The starting design was a 69-residue minibinder with two helices joined by a loop, set against a restriction endonuclease subunit S from Eubacteriales, or possibly one domain of it.

The target sequence: MFSGEQLEDWCIKPLSFLADFKYGKMATSEIICEKGFPVYSGYRIVGYCNKYMFKEPQLVVLARGVSGTGEVRISPPCCHLTNLSIAVLLYDRTYINYLLYYLENDNLISLDSGSAQSQITINDLSMHKVMLPPYSKVVEFDNIAKQLRSIIDENNKEIEVLEELKKVLLTTISSR

The starting binder: GSDDDDDEDEKEEKRMLKIAKKGPESMFKALSEEFAEELKKAGVSKEEIDKQLEQAGKKFDKALKDAFN

Structure prediction before any mutation:
């Protein structure tokens, strides 16, 4: 039990409570191709390859580099994650949207293991504590994210239909 | 002393709670920005983008209310 209504049923847990962790790997010339699965740096797609490490989108933390260390993203599906990032392999994927936005506000740069290396390690990340709402709130976050994504997809389809109709009309007018 | 340690723990819990409560606002902002970028990538004119953003904004607001009762 906690001392206030806002803390009722909320808890503090290390990320290792929610996930396993895996460093990305350098993409070798043997797997690089012109088209294929995305090679993801933790920030953007930097190339394509013929093999992937993760079929499902993963929560990723940019662990090293000059800028962007500590930033959090969701990977594309079927990606090869580069050695710049750590994959946070959630046991329960329902947490992915809550953690994305929690960690985005959490200034993970403070986990930088030292001025000498300037990187975040799995050891430090796995022990990093986060505040978890009741599971029903986690589900609500995930549902909202899915609903907003669905609205985006629906509007993009409507726009595509309108653009096709405009092309047909313009072609008809021009033929006269 | 021990009072300083207790103050530090309560400070950290308040920081974590503040971070957690920013989640919905951050999600809405990030997804709205993504929506605008997808429209731009699709080659939609600026005038049509503004119209679609207004319409989508109402749908986003409704979806948040429906999900968060």
């Amino acid at each position: 039990m906690f001392s206030g209504e806002q803390l009722e049923d909320w808890c503090i847990k290390p990320l290792s409570f929610l996930a396993d962790f895996k460093y990305g790997k350098m993409a070798t010339s043997e797997i690089i191709c012109e088209k294929g699965f995305p090679v993801y740096s933790g920030y953007r797609i930097v190339g394509y390859c013929n093999k992937y490490m993760f079929k499902e989108p993963q929560l990723v933390v940019l662990a090293r580099g000059v800028s962007g260390t500590g930033e959090v993203r969701i990977s594309p599906p079927c990606c090869h994650l580069t050695n710049l990032s750590i994959a946070v392999l959630l046991y329960d994927r329902t947490y992915i949207n809550y953690l994305l936005y929690y960690l985005e506000n959490d200034n993970l740069i403070s986990l930088d293991s030292g001025s000498a290396q300037s990187q975040i390690t799995i050891n430090d990340l796995s022990m990093h504590k986060v505040m978890l709402p009741p599971y029903s709130k986690v589900v609500e976050f995930d549902n909202i994210a899915k609903q907003l994504r669905s609205i985006i997809d629906e509007n993009n389809k409507e726009i595509e239909v309108l653009e096709e109709l405009k092309k047909v009309l313009l072609t008809t007018i021009s033929s006269r | 002393g021990s009072d300083d340690d207790d103050d530090e723990d309560e400070k950290e819990e308040k920081r974590m709670l503040k971070i957690a409560k920013k989640g919905p606002e951050s999600m809405f902002k990030a997804l709205s920005e993504e929506f605008a970028e997808e429209l731009k990538k699709a080659g939609v004119s600026k005038e049509e983008i503004d119209k679609q953003l207004e319409q989508a904004g109402k749908k986003f607001d409704k979806a948040l209310k429906d999900a968060f009762n």

Binder helix 1 made most of the contacts. It ran from the target's W10, I12 and M131, past Y101, Y102 and N105, and along a target helix bearing I144, L148, I152 and I159. Binder helix 2 leaned on that same helix. The structures and binding effects that follow may be plausible, but all were computed and none was measured. Each step was judged against the parent sequence, the best design up to that point.

## Step 1: E34V

The prediction was that, should E34V be made, recognition of the target would deteriorate. In binder helix 1, E34 had formed a salt bridge with the target's R149. Valine cannot pair with a charge and is less comfortable in a helix. Either could have mattered, but the variant had no reliable pose to inspect.

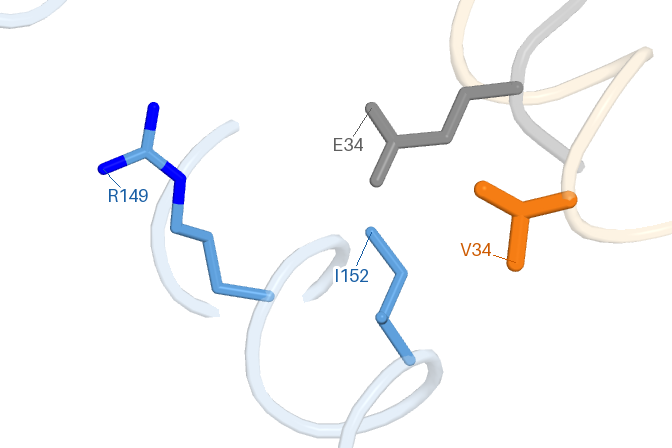
E34V near the target's R149 and I152, with the old side chain gray, the new one orange and target residues blue. Throughout, dashed lines are the polar contacts of just the one model drawn; the text counts only contacts that most of the models share.

## Step 2: F35E

Carrying F35E, the modelled complex appeared less stable than the parent's. Next door in helix 1, F35 had rested against the target's I152 and N155. The variant could not be placed with confidence, though a reasonable inference is that a carboxylate was unwelcome beside the greasy isoleucine.

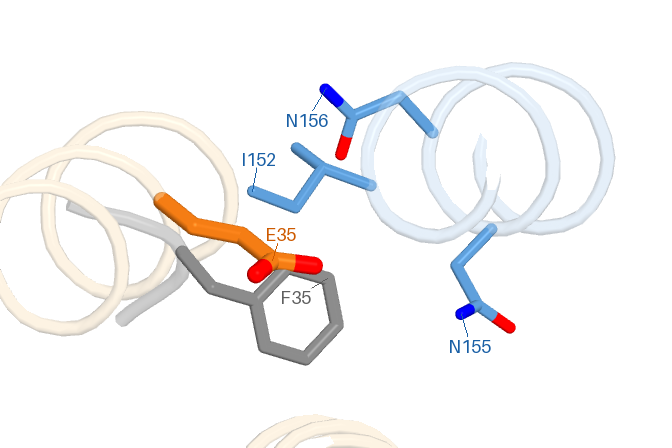
F35E, laid onto the earlier pose, with the target's I152, N155 and N156.

## Step 3: I19H

The I19H variant's affinity was estimated to be lower than the parent's. Earlier in helix 1, I19 had lain against the target's Y102, N105 and D106. Histidine is flatter and more polar, so it may have covered the tyrosine less well. The model offered no dependable arrangement to check that against.

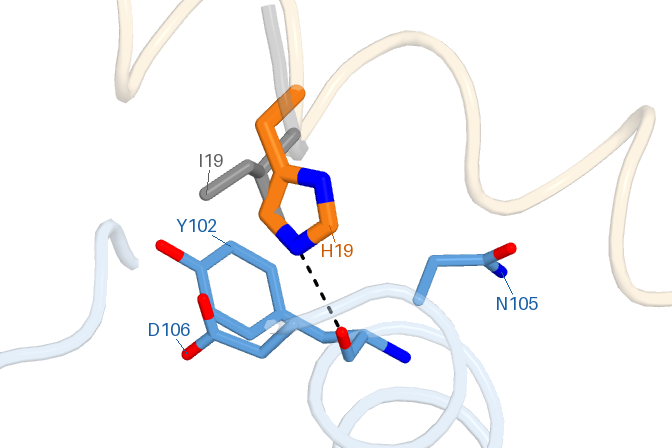
I19H beside the target's Y102, N105 and D106.

## Step 4: F35A and L39M

It seemed from the prediction that F35A and L39M together were favorable to binding, and both entered the parent sequence. In helix 1, F35 had touched the target's I152 and N155, and L39 its I159. Now A35 only grazed I151, I152 and N155, while M39 brushed I151 and N155.

The binder also shifted. Its A20 gained contact with the target's M131 and its F28 with L148, while its F68 left I144. Perhaps shedding a bulky ring let the helices settle differently, but the swaps came together, so neither can take the credit alone.

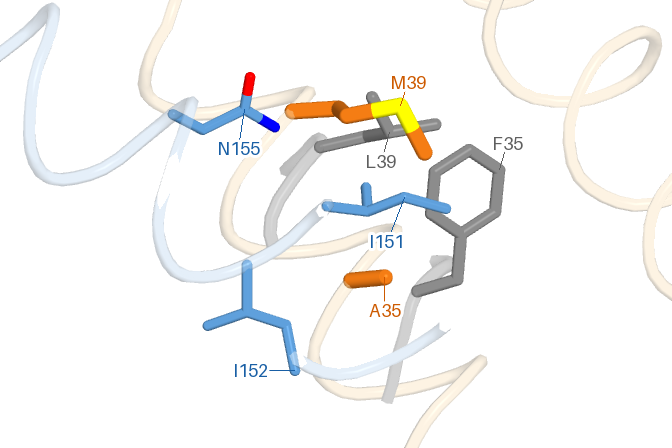
F35A and L39M with the target's I151, I152 and N155, the old binder laid onto the new pose.

## Step 5: K22M

With K22M, the computed complex was likely looser than with the parent sequence. K22, in binder helix 1, had lain against the target's N105. Methionine keeps a long, flexible chain but drops the charged tip, which may have suited this polar spot. No trustworthy pose emerged, so that remains a guess.

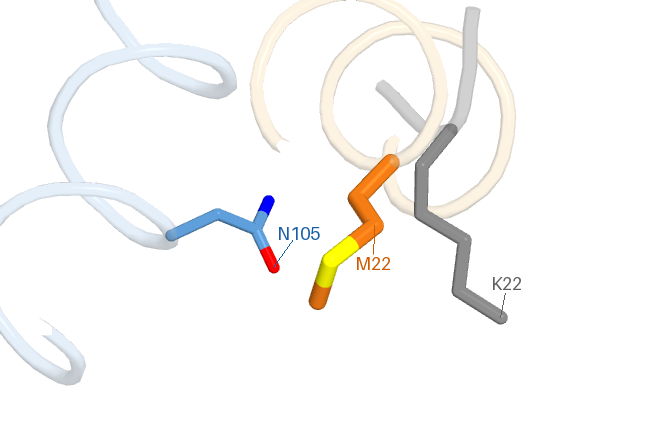
K22M next to the target's N105.

## Step 6: E13K

By the model's reckoning, the E13K variant was about as good a binder as the parent, and the swap was not kept. Early in helix 1, E13 had leaned on the target's I12, whereas lysine just skimmed I12 and M131. Neither had a charged partner on the target, which may be why reversing the charge mattered so little.

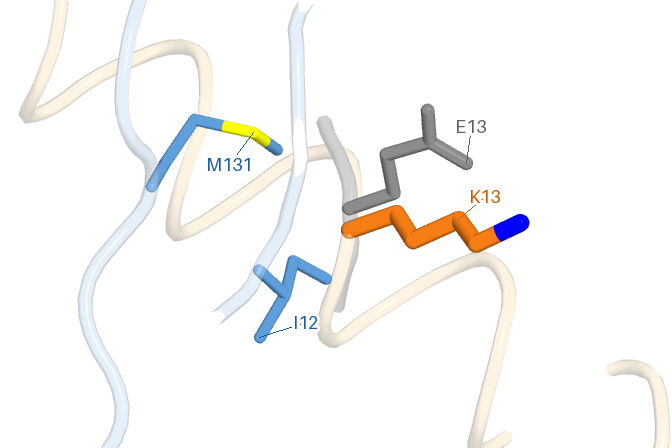
E13K with the target's I12 and M131.

## Step 7: L17K

Should L17K be made, the model said, recognition would improve, and this swap was carried forward. One turn along helix 1, L17 had packed against the target's W10 and M131, and K17 kept only M131. Lysine can lay its hydrocarbon stem on a nonpolar surface while its charge stays in water, but the contacts do not explain the gain.

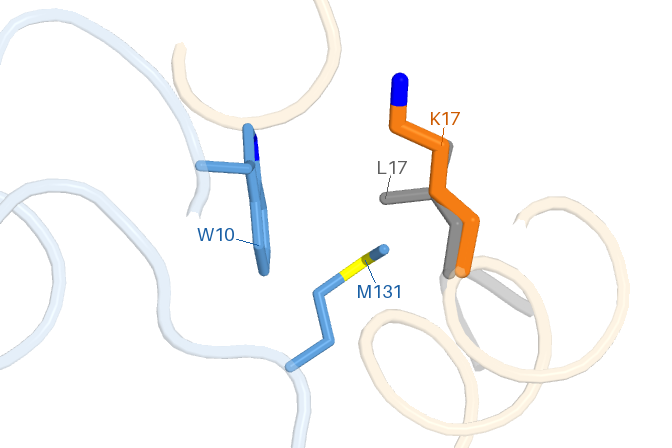
L17K beside the target's W10 and M131.

## Step 8: A42Y

Carrying A42Y, the predicted complex appeared far less stable than the parent's. Near the end of helix 1, A42 had lightly touched the target's N155, and tyrosine found no lasting contact at all.

Elsewhere, the binder's M27 gained the target's I144, but its P24 lost Y98, its F60 lost F141, and its D66 lost a salt bridge with K137. Such distant changes suggest that the large ring disturbed how the whole binder sat.

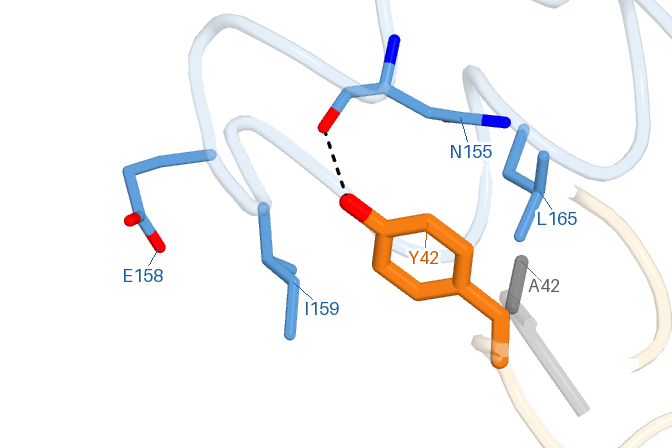
A42Y with the target's N155, E158, I159 and L165.

## Step 9: F68R

The F68R variant's affinity was estimated to be much lower than the parent's. F68, at the end of binder helix 2, had by now come to rest on the target's W10. The variant had no convincing pose. Arginine can stack on tryptophan, but here it was apparently a poor substitute for a neutral aromatic ring.

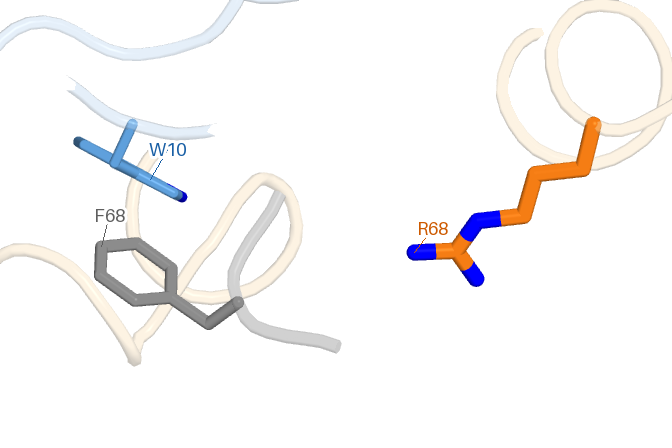
F68R, laid onto the earlier pose, with the target's W10.

## Step 10: A20K

Placed in the parent sequence, A20K seemed strongly unfavorable to predicted binding. The methyl group of A20, in helix 1, had nestled among the target's W10, Y102 and M131. The model could not seat the variant reliably, and the likely trouble was too little room for a long side chain, perhaps compounded by burying a charge.

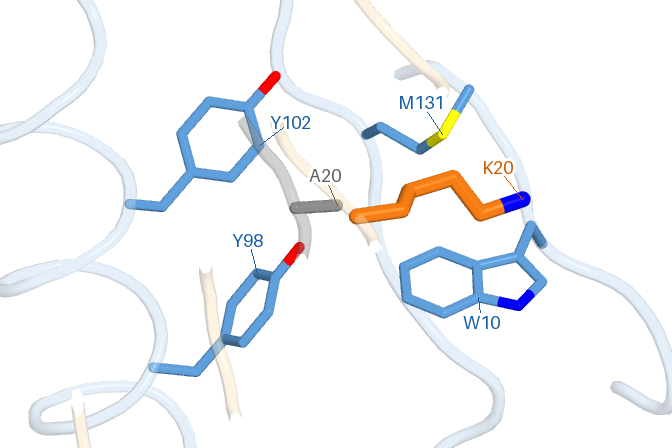
A20K, laid onto the earlier pose, among the target's W10, Y98, Y102 and M131.

## Step 11: A67I

The modelled complex bearing A67I was likely much looser than the parent's. In helix 2, A67 had packed against the target's K137 and made a backbone hydrogen bond to W10. That bond needs a close approach, which a branched side chain could have obstructed, though the variant's placement was too uncertain to tell.

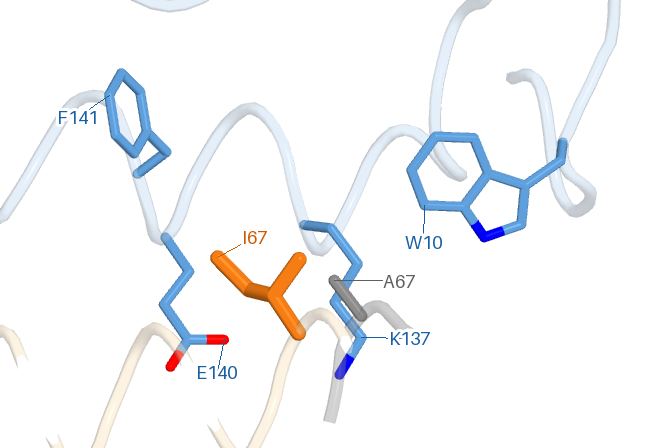
A67I with the target's W10, K137, E140 and F141.

## Step 12: E34A

By the model's reckoning, the E34A variant was a far weaker binder than the parent. The binder's E34 still paired with the target's R149 and now also lay against I152. As with valine, no dependable pose resulted. Because alanine is at home in helices, the shared problem was probably the loss of glutamate's charge or reach.

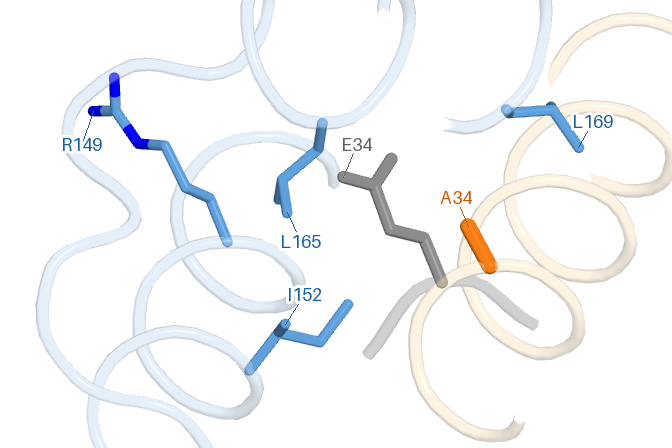
E34A with the target's R149, I152, L165 and L169.

## Step 13: F28H

Should F28H be made, recognition was expected to deteriorate. In helix 1, F28 had packed against the target's L148, which histidine scarcely reached. The binder's F60 also lost the target's F141, and its D66 lost the salt bridge to K137. A smaller, more polar ring was presumably a poorer partner for leucine and may have unsettled helix 2.

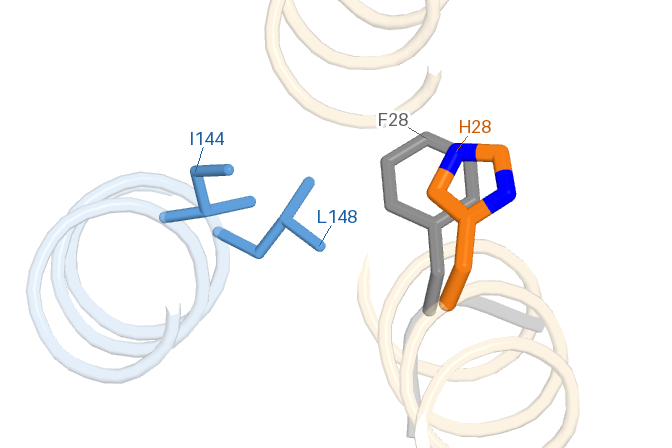
F28H near the target's I144 and L148.

## Step 14: A30E

Carrying A30E, the computed complex appeared more stable, and the swap joined the parent sequence. In helix 1, A30 had only brushed the target's Y101. The new glutamate sat close to the target's E104, where like charges would normally repel, so its own contacts do not account for the result. The binder's neighboring L31 did gain contact with the target's R149, which may have helped.

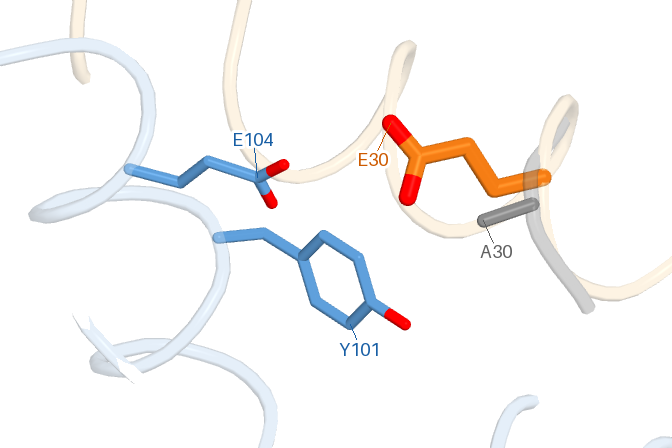
A30E beside the target's Y101 and E104.

## Step 15: A56I

The A56I variant's affinity was estimated to be higher than the parent's, and the swap was retained. In helix 2, A56 had hardly reached the target's Q147 and L148, whereas isoleucine packed against both. The simplest reading is that a larger nonpolar side chain filled space that alanine had left open.

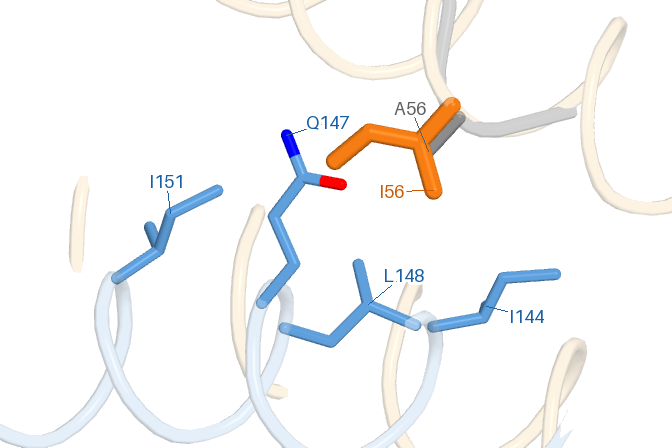
A56I with the target's I144, Q147, L148 and I151.

## Step 16: A20L

It seemed that A20L, placed in the parent sequence, was very unfavorable to predicted binding. The binder's A20 still sat among the target's W10, Y102 and M131, and leucine, like lysine, left the pose unresolved. Leucine is uncharged and chemically suits those neighbors, so the two results together pointed to size as the limit.

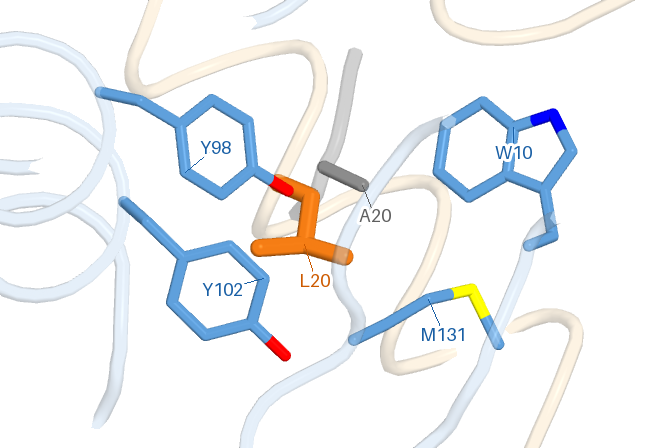
A20L, laid onto the earlier pose, among the target's W10, Y98, Y102 and M131.

## The final design and what the target wants

The best design overall came from step 15 and carried L17K, A30E, F35A, L39M and A56I. It was predicted to bind far better than the start, with a confidently modelled interface.

Its sequence: GSDDDDDEDEKEEKRMKKIAKKGPESMFKELSEEAAEEMKKAGVSKEEIDKQLEQIGKKFDKALKDAFN

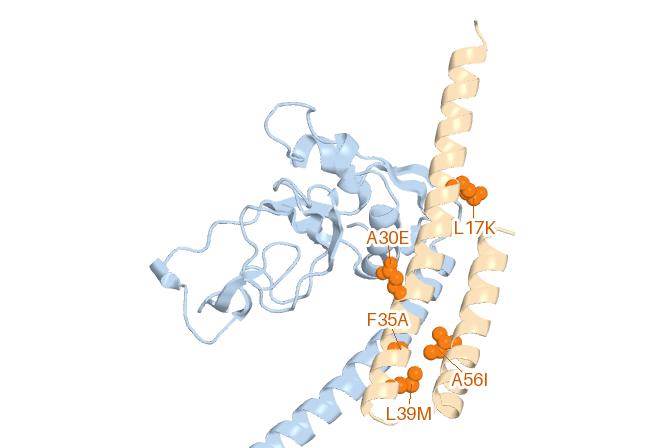
The whole final complex, with the target pale blue, the binder pale orange and side chains that differ from the start as orange spheres.

The predictions favored nonpolar cover along the target helix running from F141 to I152. The binder's M27, F28, L31, I56 and F60 supplied it, although only positions 28 and 56 were varied. Around the target's W10 and Y102, the model preferred isoleucine at binder position 19 and phenylalanine at 68. More polar replacements at 19, 28 and 68 were all predicted to weaken binding.

Close approaches favored small side chains. Alanine was preferred at binder positions 20, 42 and 67, facing the target's W10, N155 and K137 respectively, and added bulk there brought large predicted losses. Alanine at 35 was favored in company with methionine at 39, while glutamate at 35 was disfavored.

Among the binder's charged residues, the predictions favored keeping K22 by the target's N105 and E34 by its R149 and I152, although in the final model E34 showed only the I152 contact. K17, which by then touched W10 as well as M131, and E30 were favored for less clear reasons, and position 13 accepted either charge. Above all, the predictions favored filling an open gap, as at 56, and avoiding bulk where an alanine already fitted snugly.